The target is a YgiT-type zinc finger domain-containing protein from Bacteroidota.

Target sequence: MTCLICKSGTYKAGKVTVKLERGSSIVLIKETPAEVCDTCGNYLLDQKTTRAVLKHAKNSFKSGAELEVSKMILA

Starting nanobody, numbered sequentially along the chain: QLQLVESGGGLVQAGGSLRLSCTASGSVPLLGWFRQGPGKEREFVAYIRWLDGSTYYADSVKGRFTISRDNAKNTLYLQMNSLKSEDTAVYYCAASGDSNAPNYIVWGKGTRVTVSS

Predicted starting complex, target first:
Amino acid sequence: MTCLICKSGTYKAGKVTVKLERGSSIVLIKETPAEVCDTCGNYLLDQKTTRAVLKHAKNSFKSGAELEVSKMILA
Amino acid sequence: QLQLVESGGGLVQAGGSLRLSCTASGSVPLLGWFRQGPGKEREFVAYIRWLDGSTYYADSVKGRFTISRDNAKNTLYLQMNSLKSEDTAVYYCAASGDSNAPNYIVWGKGTRVTVSS
């Protein structure tokens, strides 16, 4: 699939660090499976991965962390 | 989970106007609009950064479309003026968790816009 952002690259399977912000709080989730543009690095997540990312981030924000760095774990 | 729900799509004559809405179930740092026309790939339309309200538009819609927000309602708008037949598409709302990177991870189901000549 042609990249949604740069329109020149193609999405390929890969892993990314997902950054999520809420106020001044930041969560970084390393090694997240994604489709990654081979030209500009824009990425897309599937629905299962998105749910996992959002759940992890919500729990981190609820605990009050200003910065959390972790690895993605998919069952 | 964060959800995005679009509304406001419909049938409109060329030269007309239409306003789309997208309601988010929670706060997000970057929201945008995409569209997919018949037989075409999905393409970027516009985004807005929630914190400072800064905007960016695809060249094909500059001067005709305006993106805006209502912080109190967590609602994103797309005002579409001077509509053309090539604006016919399903319009999708999308969100990034990163205010500085347009990595859209949450998508709405879309709302259909048909522009007739």

Every structure and binding outcome here is computed, and none has been measured.

## Mutant 1: Y104L

If the budget covers only mutants that improve binding, does Y104L qualify? It doesn't; predicted binding goes down sharply. Binder Tyr104, in the CDR3 loop, rests against Ile5 in a target loop. Leucine keeps the hydrophobic character, yet the binder can no longer be placed reliably, suggesting that the aromatic ring matters. The starting design remains the baseline.

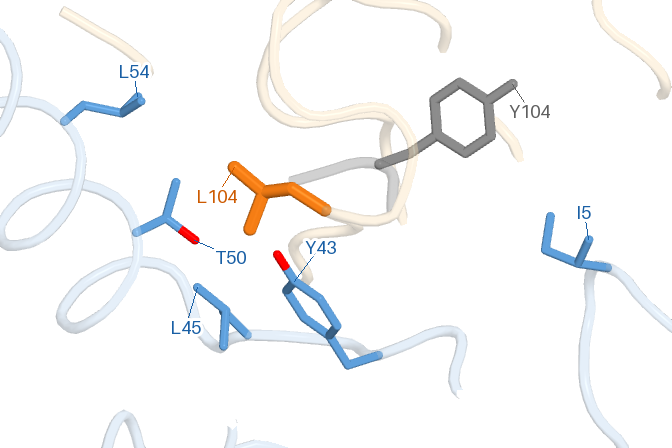
Y104L, with the old side chain in gray, the new in orange, and target residues including Ile5 and Tyr43 in blue. Dashes in these pictures mark polar contacts in a single prediction; some don't hold up in repeat predictions, and the text doesn't count them.

## Mutant 2: P102M

Can you determine whether binding rises after P102M? It is predicted to fall steeply. Pro102 in the binder's CDR3 touches target Ile5 and makes a backbone hydrogen bond to target Asn42. Methionine is longer and frees the backbone, which this particular baseline may not accommodate. The mutant's placement is too uncertain to explain the loss, and it is dropped.

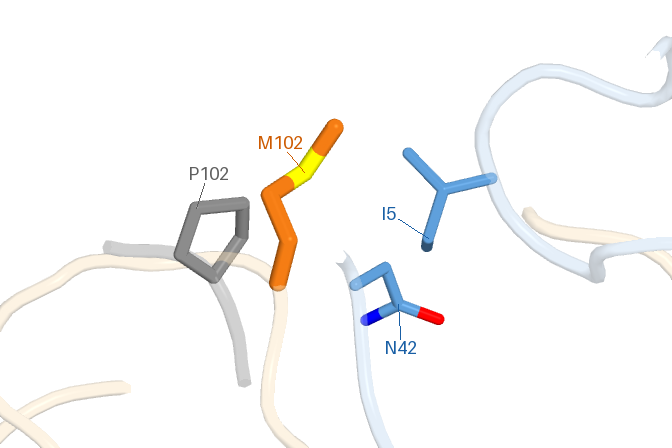
P102M beside target Ile5 and Asn42.

## Mutant 3: D98N

Does the nanobody bind the target better with D98N? No, it is predicted to bind far worse. Binder Asp98 forms a salt bridge with Lys19 on a target strand, though it also lies near the target's negative Glu21. Neutral asparagine yields no dependable complex, so the attraction may outweigh the repulsion. Aspartate stays.

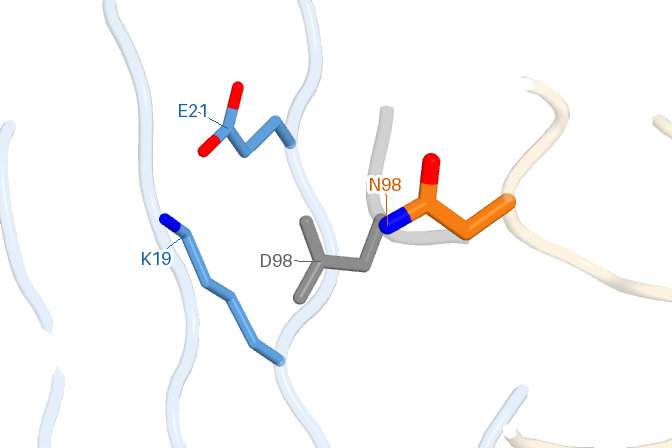
D98N with target Lys19 and Glu21.

## Mutant 4: P29N, P102W, N103M

What consequence do P29N, P102W and N103M have for binding? Predicted binding becomes much weaker. In the baseline, binder Pro29 grazes target Glu21, binder Pro102 meets target Ile5, and binder Asn103 hydrogen-bonds to target Asn42 and Tyr43. Replacing two rigid prolines and a polar amide leaves the binding mode unresolved. No single mutation can be blamed, and none is kept.

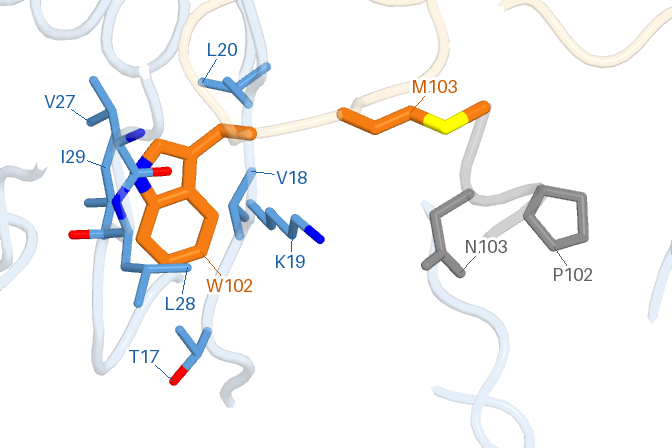
P102W and N103M overlaid on the baseline pose, near target Val18, Lys19 and Leu20.

## Mutant 5: G97W

Would you say the G97W mutant binds less or more avidly than the baseline? Far less avidly, by prediction. Binder Gly97 hydrogen-bonds to target Glu21, backbone to backbone. So close an approach to a strand probably leaves little room for tryptophan, and no convincing fit emerges. Glycine is retained.

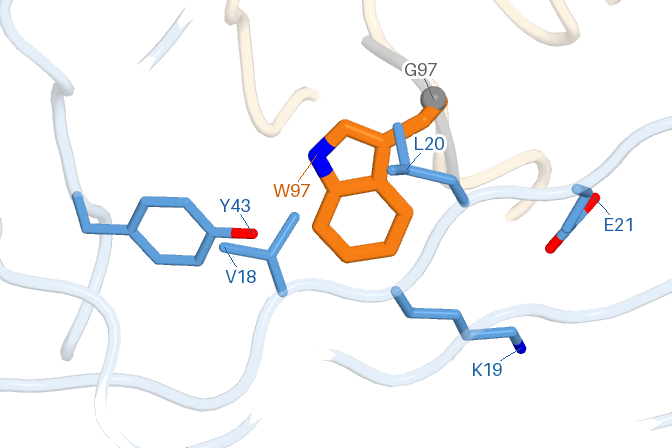
G97W superimposed on the baseline pose, with target Lys19, Leu20 and Glu21.

## Mutant 6: S99H

With funds only for improved binders, does S99H qualify? It doesn't; computed binding drops a long way. Binder Ser99 hydrogen-bonds to target Glu21 through both backbone and side chain. Histidine can also donate a hydrogen bond, but its ring probably cannot match the small hydroxyl's geometry. The complex becomes uncertain, and serine stays.

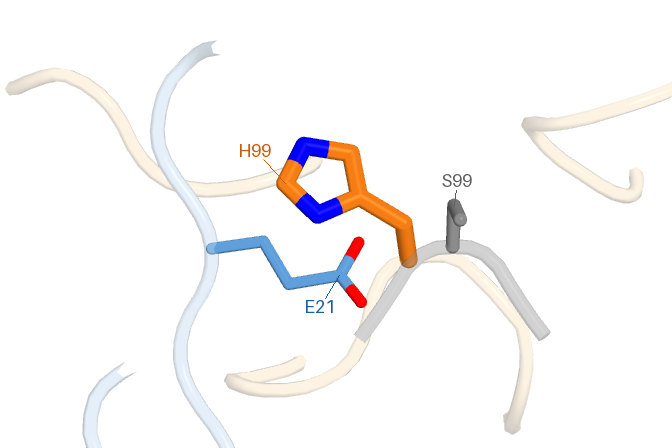
S99H next to target Glu21.

## Mutant 7: I105V

Does binding rise after I105V? No, it falls heavily in the prediction. Ile105, late in the binder's CDR3, nestles against target Leu45 and makes a backbone hydrogen bond to Thr50 in a target helix. Valine is just one carbon smaller, yet gives no reliable arrangement, perhaps because it underfills this spot. The baseline stands.

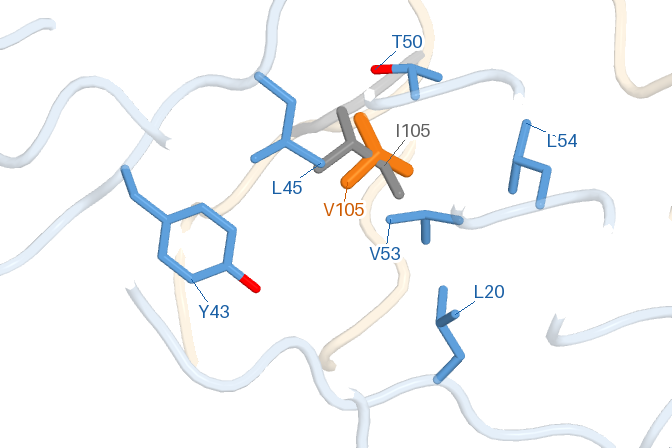
I105V laid over the baseline pose, with target Leu45, Thr50 and Val53.

## Mutant 8: I105K

Is the target bound better with I105K? No, predicted binding is far worse. Lysine brings a positive charge to the place where binder Ile105 meets the target's nonpolar Leu45. Burying that charge is probably costly, and the binder finds no clear position. Isoleucine stays.

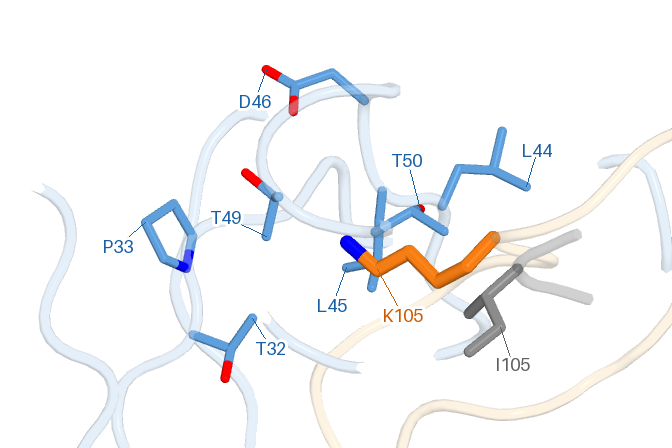
I105K overlaid on the baseline pose, near target Leu45, Asp46 and Thr50.

## Mutant 9: D98E, N103E, I105L

What do D98E, N103E and I105L together do to binding? It is predicted to become much weaker. The mutations lengthen the acid facing target Lys19, put a charge beside target Asn42 and Tyr43, and shift the side-chain branch next to target Leu45. Any of these could spoil a close fit, but no trustworthy structure separates their effects. All are discarded.

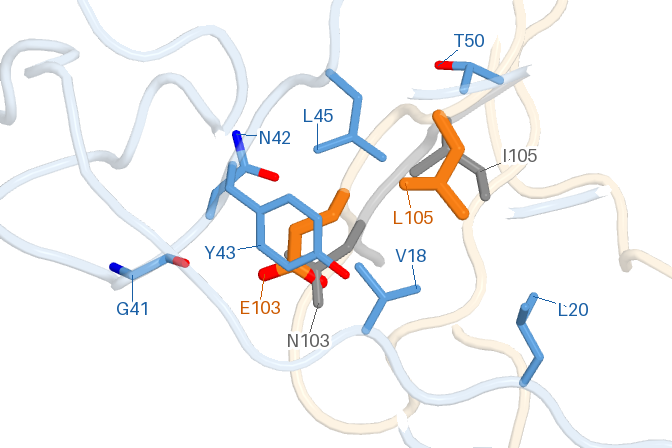
I105L and N103E with target Asn42, Tyr43, Leu45 and Thr50.

## Mutant 10: V28L

Can you tell whether the V28L mutant binds less or more avidly than the baseline? More avidly, according to the prediction. Val28 in the binder's CDR1 has no steady target contact, whereas the longer leucine just reaches Leu20 on a target strand. Binder Arg42 meanwhile loses its contact with target Leu4. Extra hydrophobic reach may help, though so light a touch hardly explains the gain. V28L joins the baseline.

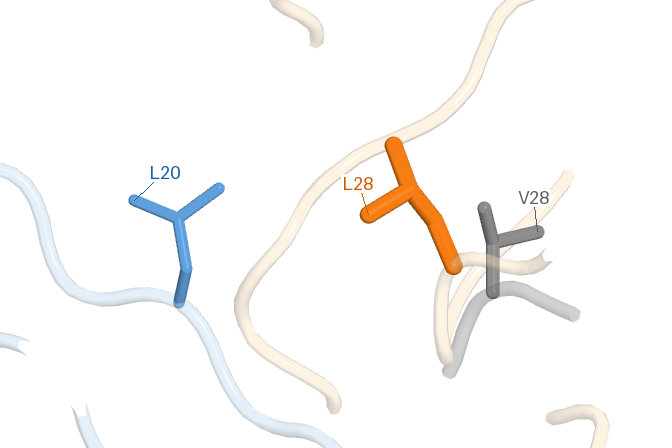
V28L beside target Leu20.

## Mutant 11: G97W

Does G97W, now alongside Leu28, earn a place in a budget reserved for better binders? It doesn't; predicted binding again plunges. Binder Gly97 still pairs with the backbone of target Glu21, and with tryptophan the complex is again poorly defined. The repeat supports the inference that bulk is unwelcome here. Glycine stays.

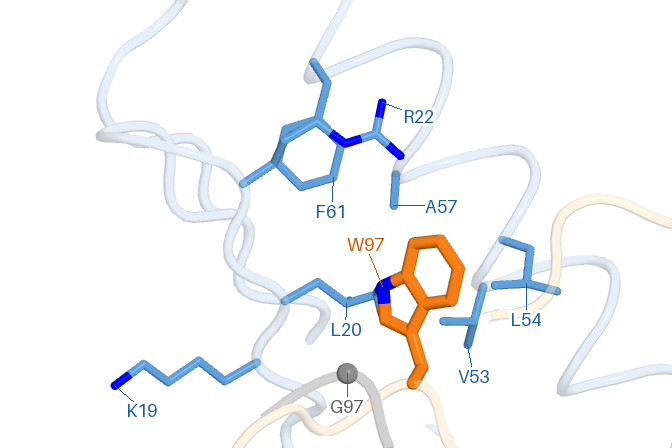
G97W with target Lys19, Leu20, Arg22 and Leu54.

## Mutant 12: P102M

Can you work out whether binding rises when P102M is added to the Leu28 baseline? Yes, it is predicted to rise. Binder Met102 keeps the backbone hydrogen bond to target Asn42, and its flexible side chain lies against target Cys40 and Asn42 instead of Ile5. Binder Arg42 replaces Phe34 against target Leu4, while binder Asp98 touches target Glu21 and loses its salt bridge to target Lys19.

Only V28L distinguishes this from mutant 2, so methionine's value appears to depend on its background. P102M is carried forward.

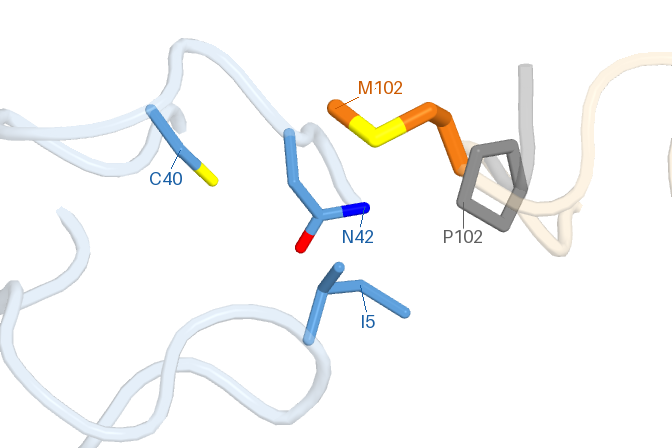
P102M with target Ile5, Cys40 and Asn42.

## Mutant 13: I105Q

Does the nanobody hold the target better with I105Q? No, far worse in the prediction. Glutamine is uncharged, but its polar amide probably makes a poor substitute for binder Ile105 against target Leu45. No credible docking results, and the baseline is unchanged.

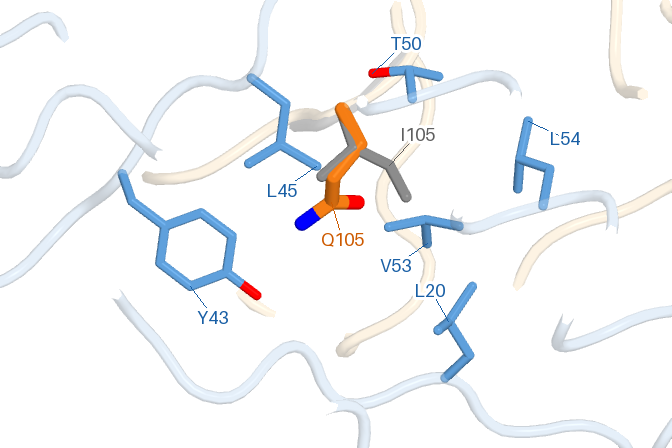
I105Q superimposed on the baseline pose, with target Tyr43, Leu45 and Thr50.

## Mutant 14: L31M, A101S, Y104F

How do L31M, A101S and Y104F affect binding? Predicted binding becomes stronger. Binder position 31 has no steady target contact before or after, and Ser101 gives up alanine's faint touch on target Ile5. Binder Phe104, lacking tyrosine's hydroxyl, leaves Ile5 and only brushes target Tyr43 and Leu44.

Elsewhere, binder Phe34 gains contact with target Leu4 and Ile5, and binder Pro29 with target Glu21. Binder Asp98 and Met102 stop leaning on target Glu21 and Asn42, respectively. The benefit may come from this resettling, but no single mutation can be credited. All three enter the baseline.

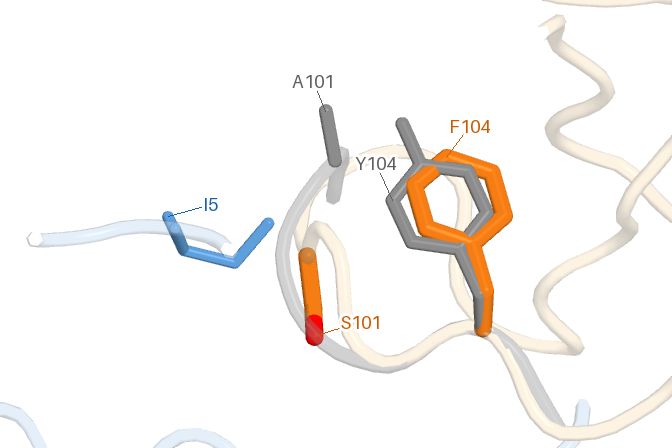
Y104F and A101S near target Ile5.

## Mutant 15: D98N

Would you expect D98N to make this baseline bind less or more avidly? Less avidly, as modelled. In this baseline, binder Asp98 again has its salt bridge to target Lys19. Asparagine instead hydrogen-bonds to that lysine's backbone and touches both it and target Glu21, while binder Gln1 loses contact with target Arg51. The new hydrogen bond apparently does not repay these losses, so aspartate is kept.

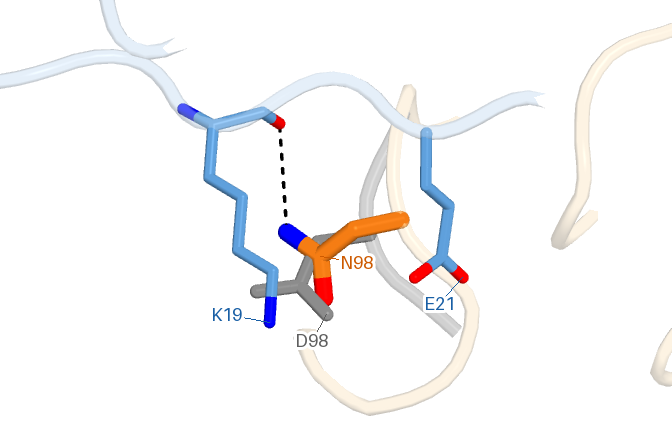
D98N alongside target Lys19 and Glu21.

## Mutant 16: I105N

If only gains in binding are worth paying for, does I105N qualify? It doesn't; expected binding goes far down. Asparagine is small and polar, so it probably cannot reproduce the hydrophobic fit of binder Ile105 against target Leu45. The binder's position becomes doubtful, and the mutation is set aside.

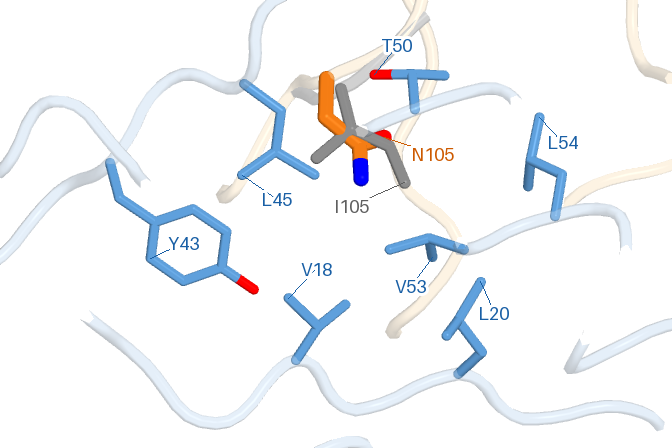
I105N laid over the baseline pose, near target Leu20, Leu45 and Thr50.

## Mutant 17: N103F

Does binding go up after N103F? No, it is predicted to fall sharply. Binder Asn103 hydrogen-bonds to target Asn42 and the backbone of target Tyr43, and also lies against that tyrosine. Phenylalanine's larger, nonpolar side chain cannot make those bonds to the strand, which may be why no well-defined complex appears. Asparagine stays.

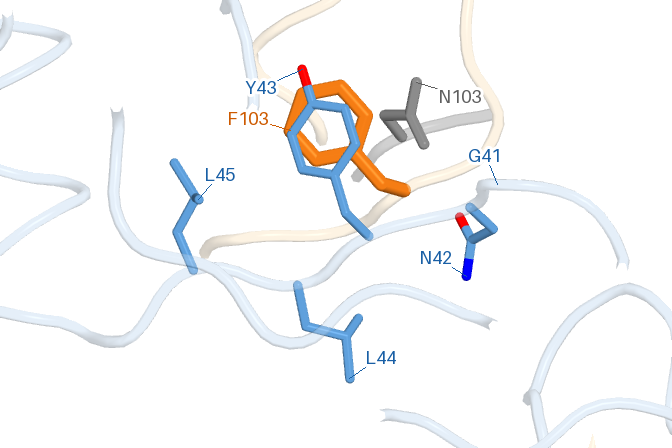
N103F with target Gly41, Asn42 and Tyr43.

## Mutant 18: D98N, I105F, V106Y

Is binding better with D98N, I105F and V106Y? No, it is computed to be far worse. The binder loses its charge opposite target Lys19 and gains rings at position 105, by target Leu45, and position 106, where valine skims target Thr50 and Leu54. D98N alone costs less on this baseline, so the rings may add crowding near the helix, though the structure is too uncertain to confirm it. None is kept.

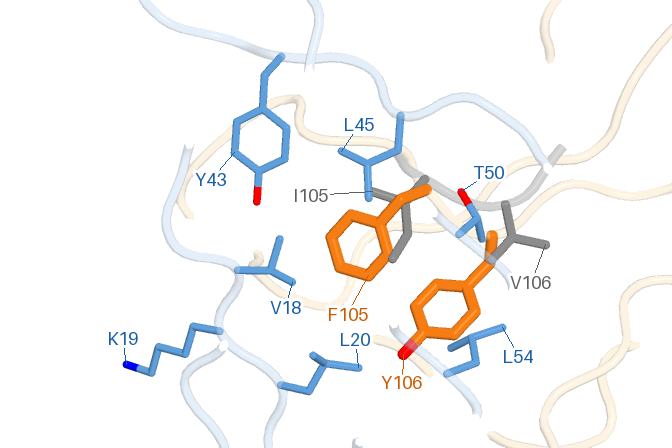
I105F and V106Y with target Leu45, Thr50 and Leu54.

## What this target wants from a binder

The best design overall is mutant 14, which carries V28L, L31M, A101S, P102M and Y104F. It is predicted to bind far better than the start, with a confidently modelled interface.

Its sequence: QLQLVESGGGLVQAGGSLRLSCTASGSLPLMGWFRQGPGKEREFVAYIRWLDGSTYYADSVKGRFTISRDNAKNTLYLQMNSLKSEDTAVYYCAASGDSNSMNFIVWGKGTRVTVSS

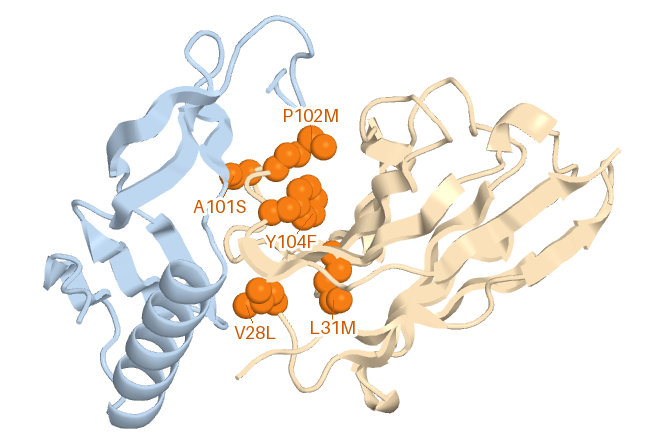
The whole final complex, with the target in pale blue, the binder in pale orange and side chains that differ from the start as orange spheres.

The predictions favor a CDR3 that meets the target's strands with compact residues. Binder Gly97 and Ser99 hydrogen-bond to target Glu21, binder Asp98 offers a negative charge to target Lys19, and the amide of binder Asn103 engages target Asn42 and Tyr43.

Around these, they favor hydrophobic contacts. Binder Ile105 meets target Leu45, and every mutant replacing it fares far worse. Binder Phe34, Arg42 and Trp107 cover target Leu4, while binder Phe34 and Met102 touch target Ile5 in the final complex. Leucine is preferred at binder position 28, and methionine at 102 is favored only once that leucine is present. Position 104 appears to need an aromatic ring, even with little direct contact.

On the binder, the predictions argue against bulk at 97 or 99, neutralizing 98, a nonpolar ring at 103, leucine at 104, and a smaller, polar or charged side chain at 105.